The target was a DUF2846 domain-containing protein from Bacteroidota.

Target sequence: MSMSFYIKIFYTLVWASLRFTSTDTPKAKLFILREREFWGSSVSIIIQGKKIAELSQNRYIEIELPAESTVIEISRNIQEKIEVKAVIKLEANKTYYLKVYRELDYFKDQLMLGRLGTQSALQELKHMKKYDFSAIP

Starting nanobody, numbered sequentially along the chain: QVKLQESGGGLVQPGESLTLSCAVSVRLDDLNSLGWYRQAPGKQREMVASINFNGKINYLDSVKGRFTVSRDNTKNTVKLQMNSLKPEDTAIYYCNARQRTIDGNENYWGQGTQVTVSS

Co-folded model of the target and the binder:
């Protein structure tokens, strides 16, 4: 093979590598788990002001996000107003597990969002279905 | 690290009005609650007015109908319009912001601005 051929292959591989590394921001991985509790009500998951999922009970989302301060909001479909607003600082190359759950407050039903440890999250994930992002336009 | 800076305090006569303003170092939409507290000499700090992220407003009973809290998301400011001021409204007024992080709650305070209503 000629030297010109090796040079062309090298440039092609470099160009393809640059194209595949075109993501310019560091990323974190985020799981949002929703516990088993309701008979069918979905909640809207809103990240950085954008609705990204309608998450039913006993289901989780897995998403890759920029490594930055991130505002997560949750609304119920019935009321359509934000019930949870929480900030998380996402760090590059880290994985985060969050859980949406209801908290008993004697006379109120409240949605909550909290962090899980990795071991606890993996145990809960065993029994959950993964959210299909093609369900949101 | 939310920074709050109050302005607009001063000395006024009974029945006069003042507007307090609070500059906030972050977007107001990043916060769960914004409001005003006050502390008179020898008394505990008390909530005067608050706005949550859903727009619900709460007032201290003794200021209802006289005080109005508002926020300007474009200017990152919170205001307290104080009408029909009374000597019992004399206090240091503090801007307050609350932010829920995933790991807990954060509570931020300004340095305060003095409001004095002469008796």
């Amino acid at each position: 093979m000629s030297m010109s051929f090796y040079i062309k292959i090298f440039y092609t591989l470099v160009w393809a590598s640059l194209r595949f590394t075109s993501t310019d921001t560091p990323k974190a991985k985020l799981f949002i788990l929703r516990e088993r509790e309701f008979w069918g009500s979905s909640v809207s998951i809103i990240i950085q002001g954008k609705k990204i999922a309608e998450l039913s009970q006993n289901r989780y989302i897995e998403i890759e996000l920029p490594a930055e301060s991130t505002v997560i909001e949750i609304s119920r479909n019935i009321q359509e107003k934000i019930e949870v607003k929480a900030v998380i600082k996402l760090e590059a190359n880290k994985t985060y597990y969050l859980k949406v759950y209801r908290e008993l407050d004697y006379f109120k039903d409240q949605l909550m969002l909290g962090r899980l440890g990795t071991q606890s999250a993996l145990q809960e994930l065993k029994h959950m279905k993964k959210y299909d992002f093609s369900a949101i336009p | 690290q939310v920074k709050l800076q109050e302005s607009g305090g001063g000395l006024v006569q009974p029945g006069e009005s003042l507007t307090l303003s609070c500059a906030v170092s972050v977007r107001l939409d990043d916060l769960n609650s914004l409001g005003w507290y006050r502390q008179a000499p020898g008394k505990q700090r008390e909530m005067v007015a608050s706005i949550n992220f859903n727009g619900k407003i709460n007032y201290l009973d003794s200021v209802k109908g006289r005080f109005t809290v508002s926020r300007d998301n474009t200017k990152n400011t919170v205001k307290l319009q104080m009408n029909s001021l009374k000597p019992e409204d004399t206090a240091i007024y503090y801007c307050n912001a609350r932010q829920r992080t995933i790991d807990g709650n954060e509570n931020y305070w300004g340095q305060g601005t003095q409001v004095t209503v002469s008796s």

Every structure and outcome here came from computational prediction, and none was confirmed by experiment.

## Variant 1: N54I and I102W

Together, N54I in CDR2 and I102W in CDR3 were predicted to impair binding severely. The binder's N54 had no steady partner, but I102 made a backbone hydrogen bond with target V87 and nestled against I88, L98, L113, G114 and R115. The variant could not be placed confidently on the target. Tryptophan may have been too large for that mostly hydrophobic patch, though either replacement could have been responsible.

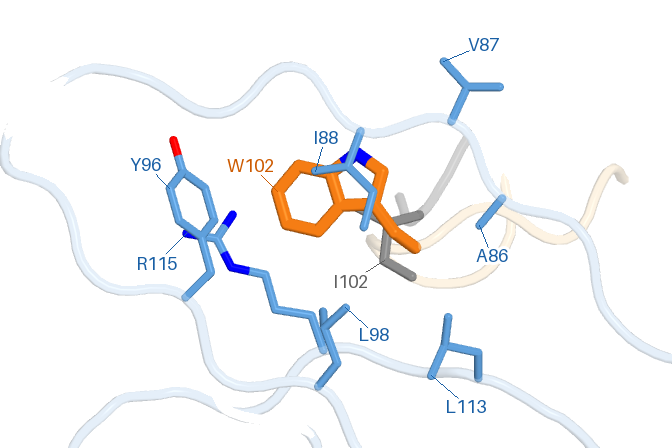
I102W, with the old side chain in gray, the new one in orange and target residues, including I88, L98 and L113, in blue. Only one of the repeated predictions is pictured each time, with dashes for its possible hydrogen bonds; the text counts only contacts that most of the models share.

## Variant 2: I102F and D103P

Pairing I102F with D103P was predicted to destabilize the complex greatly. In the starting nanobody, D103 formed a salt bridge with target R115, right beside the patch that held I102. No reliable arrangement emerged after the change. Proline removes the charge and restricts the backbone, while phenylalanine adds bulk, so both were plausible causes.

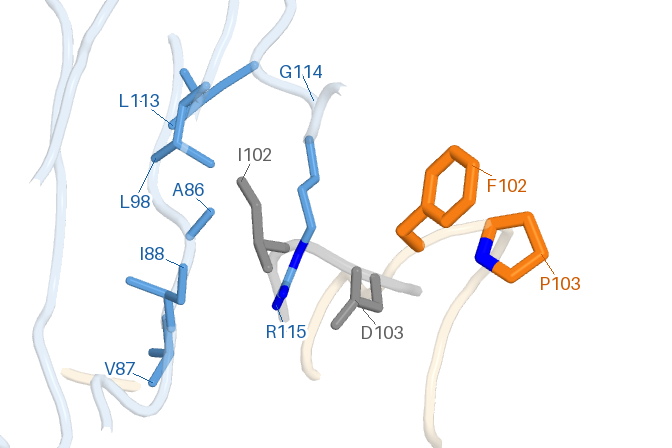
I102F and D103P, laid onto the earlier design's pose, near target V87, I88, L113 and R115.

## Variant 3: R100F

On its own, R100F in CDR3 was predicted to impair binding sharply. The arginine had rested against target A86, paired backbone to backbone with V87 and hydrogen-bonded to the backbone of L113. With phenylalanine, the binding mode became uncertain. An aromatic ring cannot reproduce the hydrogen bonding of arginine's long, flexible side chain, which may explain the loss.

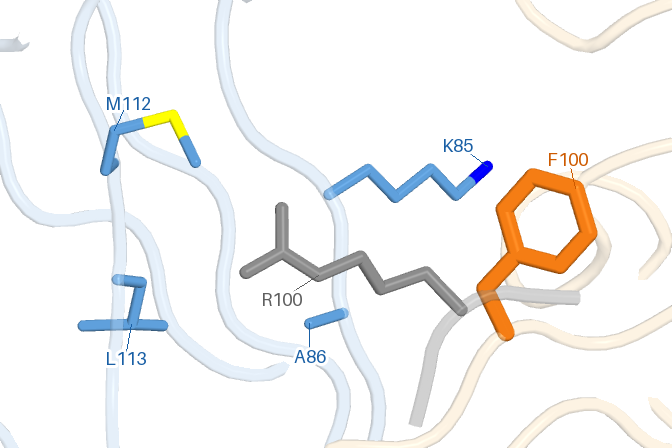
R100F beside target K85, A86, M112 and L113.

## Variant 4: D30S and D103S

D30S in CDR1 and D103S in CDR3 were jointly predicted to destabilize the complex severely. The binder's D30 had only grazed target V71 and V87, whereas D103 supplied the salt bridge to R115. The variant found no convincing fit. Losing that charge pair seemed the likelier cause, but the replacements were not separated.

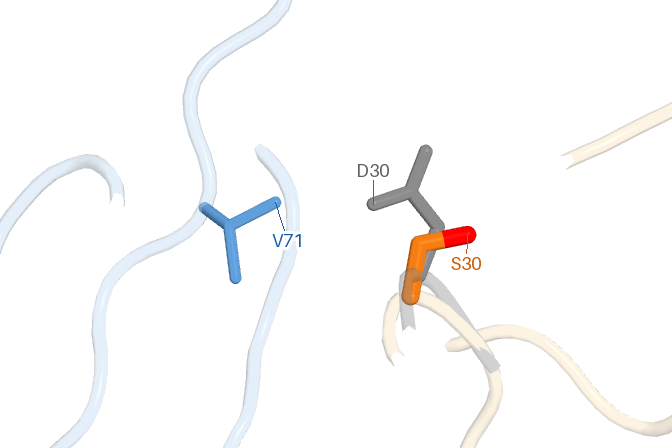
D30S, overlaid on the earlier design's pose, with target V71.

## Variant 5: N54E

The single replacement N54E was predicted to impair binding by a wide margin, leaving the nanobody without a dependable position. Its N54 had made no consistent contact, so the starting contacts did not explain this. Perhaps a longer, charged side chain fitted poorly where CDR2 approached the target.

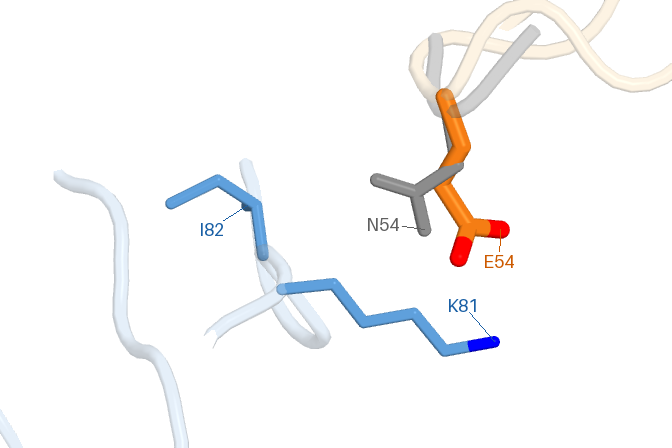
N54E, superimposed on the earlier design's pose, near target K81 and I82.

## Variant 6: L31S

In CDR1, L31S was predicted to destabilize the complex greatly. Leucine had merely brushed target K85, yet with serine no trustworthy complex was obtained. So faint a contact hardly accounted for the loss. One possibility was that a large hydrophobic side chain helped shape the loop, supporting the hydrogen bonds from binder D29 and N32 to K85.

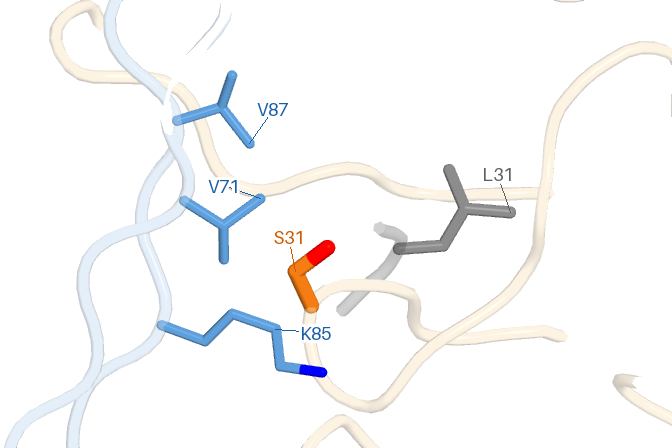
L31S, laid onto the earlier design's pose, with target V71, K85 and V87.

## Variant 7: R100I

R100I was predicted to impair binding severely. The arginine's contacts with target A86, V87 and L113 gave way to an unresolved interface. Both an aromatic and a branched aliphatic residue had now fared badly here, suggesting that hydrophobic packing could not stand in for arginine's reach, polarity or charge.

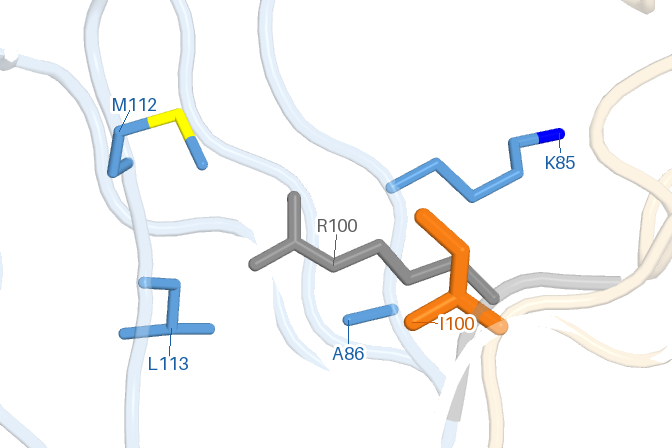
R100I, overlaid on the earlier design's pose, near target K85, A86, M112 and L113.

## Variant 8: N54M and D103E

Combining N54M with D103E was predicted to destabilize the complex sharply, and no clear docking geometry remained. Glutamate kept the charge that binder D103 had offered target R115, but its extra length might have misaligned the salt bridge. Equally, binder position 54 had already proved sensitive, so methionine could have done the damage.

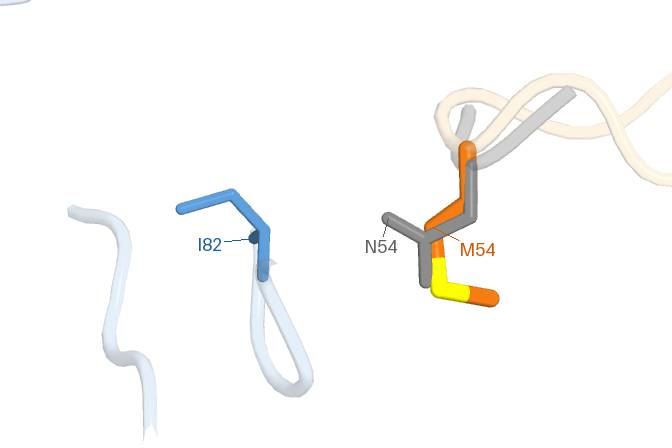
N54M, superimposed on the earlier design's pose, beside target I82.

## Variant 9: D30L and Q99N

D30L and Q99N together were predicted to impair binding greatly. The binder's Q99, in CDR3, had leaned on target V87, while D30 lightly touched V71 and V87. The variant's placement was too uncertain to assign new contacts. Asparagine might have been too short to reach V87, but this pair alone could not assign blame.

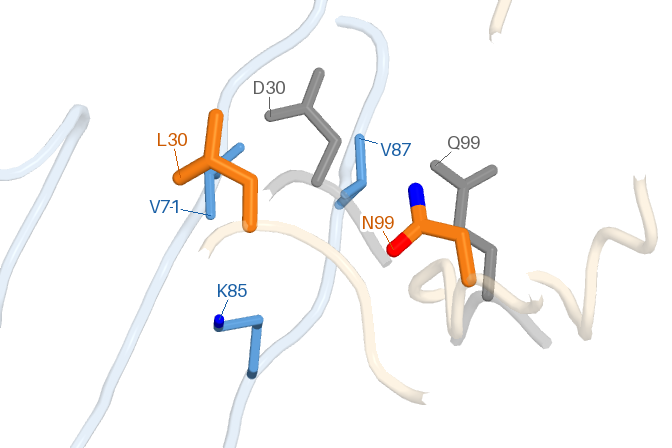
D30L and Q99N with target V71, K85 and V87.

## Variant 10: D30L

By itself, D30L was predicted to improve binding, and it became the running best. Like the aspartate, leucine only skimmed target V71 and V87, but the neighbouring binder residue L31 gained a backbone hydrogen bond to target K85. A nonpolar side chain probably suited those valines better than a charge that prefers water. The comparison also pointed to Q99N as the damaging replacement in the previous variant, at least alongside L30.

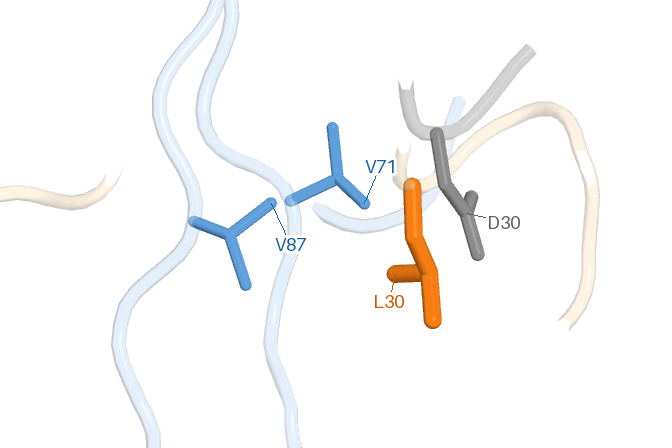
D30L beside target V71 and V87.

## Variant 11: R27N and I102Y

Added to the running best, R27N and I102Y were predicted to destabilize the complex severely. The binder's R27, in CDR1, had made only glancing contact with target Q48 and V71, while I102 still occupied its hydrophobic patch. The variant had no well-defined fit. Every aromatic residue tried at 102 had accompanied a large loss, hinting at limited room, although each came with a second replacement.

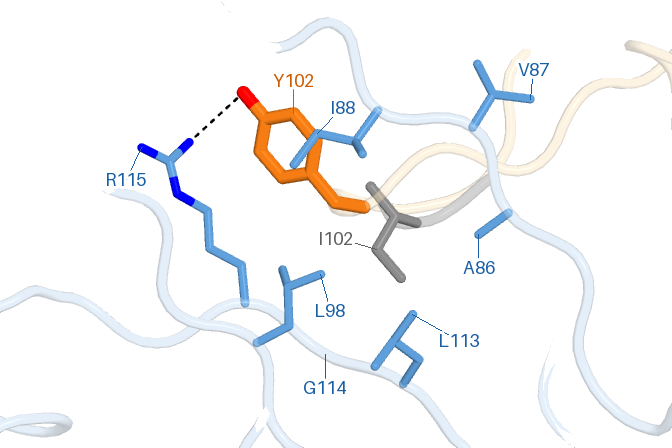
I102Y among target residues including V87, I88, L98 and L113.

## Variant 12: I102P

I102P alone was predicted to impair binding drastically. Isoleucine had combined side-chain packing with backbone pairing to target V87, and with proline the nanobody could not be positioned reliably. Proline lacks an amide hydrogen and fits poorly into paired strands, so it may have disrupted both interactions.

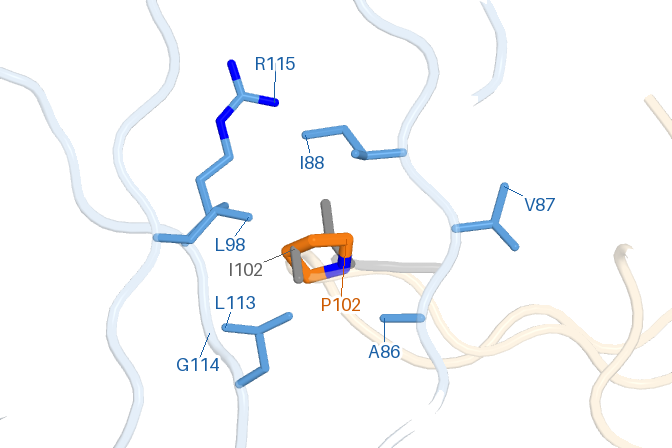
I102P with target residues including A86, V87, I88 and L113.

## Variant 13: I102L

The replacement I102L was predicted to destabilize the complex greatly. Isoleucine's fit against target I88, L98 and L113 was succeeded by no credible binding mode. Leucine has the same size and similar hydrophobicity, but branches one carbon farther from the backbone. The site therefore appeared to depend on isoleucine's exact shape, or on its preference for an extended backbone.

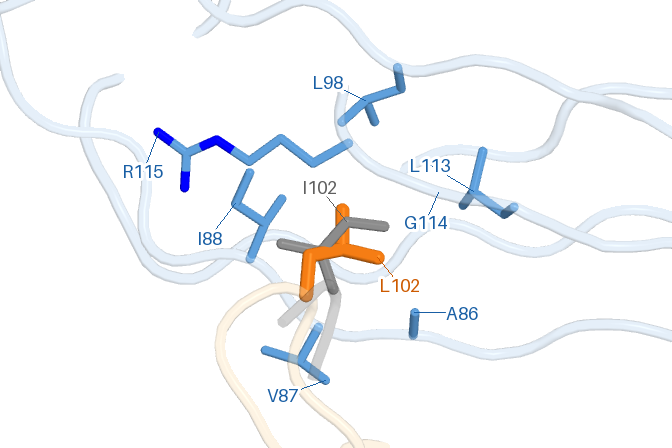
I102L near target I88, L98, L113 and their neighbours.

## Variant 14: L31F and N52D

L31F in CDR1 and N52D in CDR2 were predicted to stabilize the complex, and both joined D30L in the running best. The binder's F31 kept the backbone hydrogen bond to target K85, while position 52 had no steady partner before or after. Elsewhere, binder R27 gained hydrogen bonds to target Q48 and the backbone of S69.

A bulky hydrophobic residue at 31 may have helped arrange CDR1, which would also fit the loss with serine. Still, neither replacement could be credited separately.

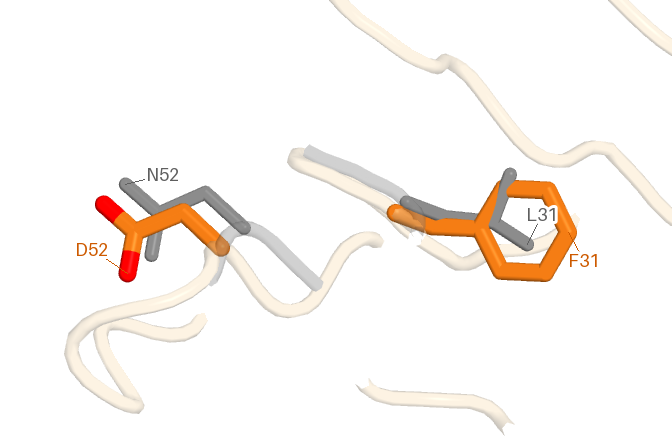
L31F and N52D, with no target residue close enough to be drawn.

## Variant 15: E106Y

In CDR3, E106Y was predicted to improve binding and was carried into the running best. Neither glutamate nor tyrosine made a lasting contact with the target. However, binder T101 now settled against target V87, while binder I102 lost its contact with G114. The benefit was presumably indirect, perhaps arising from a small shift in the loop or the removal of a charge.

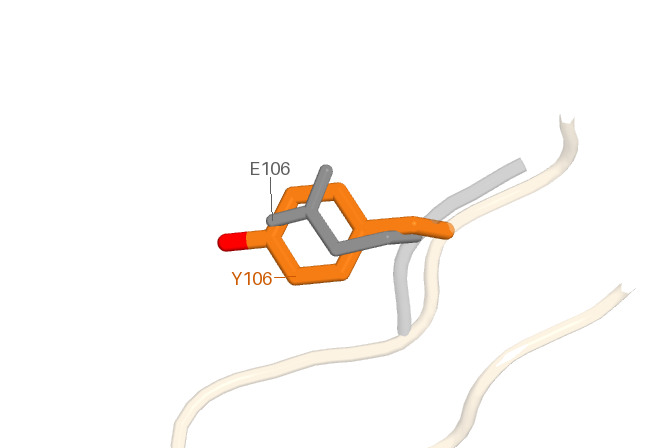
E106Y, with no target residue near enough to appear.

## Variant 16: I102E

I102E was predicted to impair binding severely. In the running best, isoleucine lay against target A86, I88, L98, L113 and R115 and retained its backbone pairing with V87. Glutamate left the interface undetermined. Although target R115 offered a positive charge nearby, the cost of burying a carboxylate among hydrophobic residues probably outweighed any attraction.

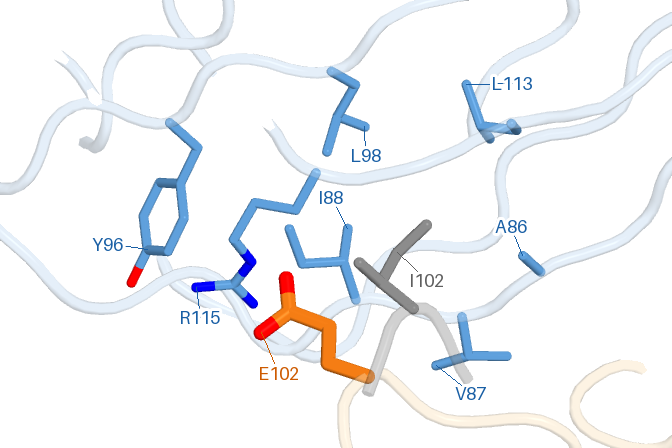
I102E, laid onto the earlier design's pose, near target I88, L98, L113 and R115.

## Variant 17: T101W

T101W in CDR3 was predicted to destabilize the complex greatly. Threonine had sat against target V87, between binder residues 100 and 102, whose backbones paired with that same valine. With tryptophan, no dependable complex emerged. Its large rings may have crowded this closely fitted stretch.

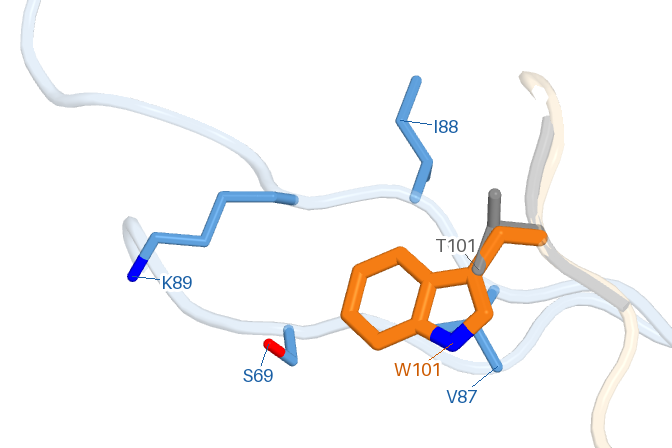
T101W beside target S69, V87, I88 and K89.

## What the predictions favored

The best design overall was variant 15, carrying D30L, L31F, N52D and E106Y. Together these were predicted to improve binding greatly over the start, with moderate confidence in the modelled interface.

Final nanobody: QVKLQESGGGLVQPGESLTLSCAVSVRLDLFNSLGWYRQAPGKQREMVASIDFNGKINYLDSVKGRFTVSRDNTKNTVKLQMNSLKPEDTAIYYCNARQRTIDGNYNYWGQGTQVTVSS

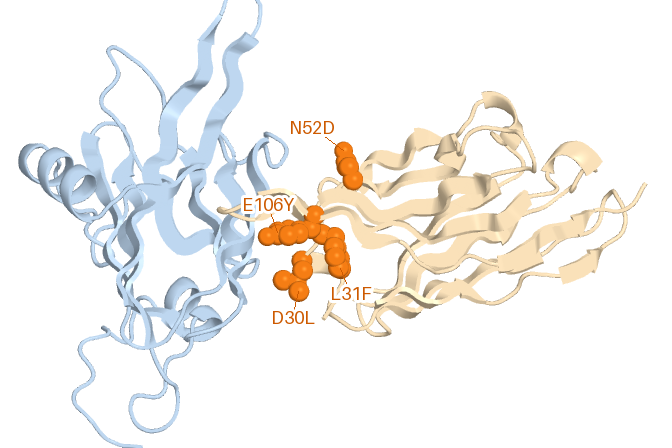
The whole final complex, with the target in pale blue, the binder in pale orange and the side chains that differ from the start as orange spheres.

The predictions favored a binder that gripped the target strand around K85 and V87 through backbone hydrogen bonds. In CDR3, that meant arginine at 100, a compact threonine at 101 and isoleucine at 102, fitted against the target's hydrophobic patch. Aspartate at 103 kept its salt bridge with target R115, although it was never replaced alone. Binder Q99 and R100 both appeared worth keeping, even though the final contacts did not explain the need for their side chains.

In CDR1, the favored design had leucine at 30 resting on target V87, a large hydrophobic residue at 31, and hydrogen bonds from R27, D29 and N32. In CDR2, F53 lay against target I82, E83 and K85. The binder's N54 ended up against target K81 and I82 and hydrogen-bonded to the backbone of I82, a possible reason to retain a short amide there.

The predictions argued against any of the tested substitutes for binder I102, even leucine, and against hydrophobic residues at 100, tryptophan at 101, asparagine at 99, serine at 31 and glutamate at 54. They favored preserving the central CDR3 contacts while adjusting selected positions at the edge of the interface and beyond it.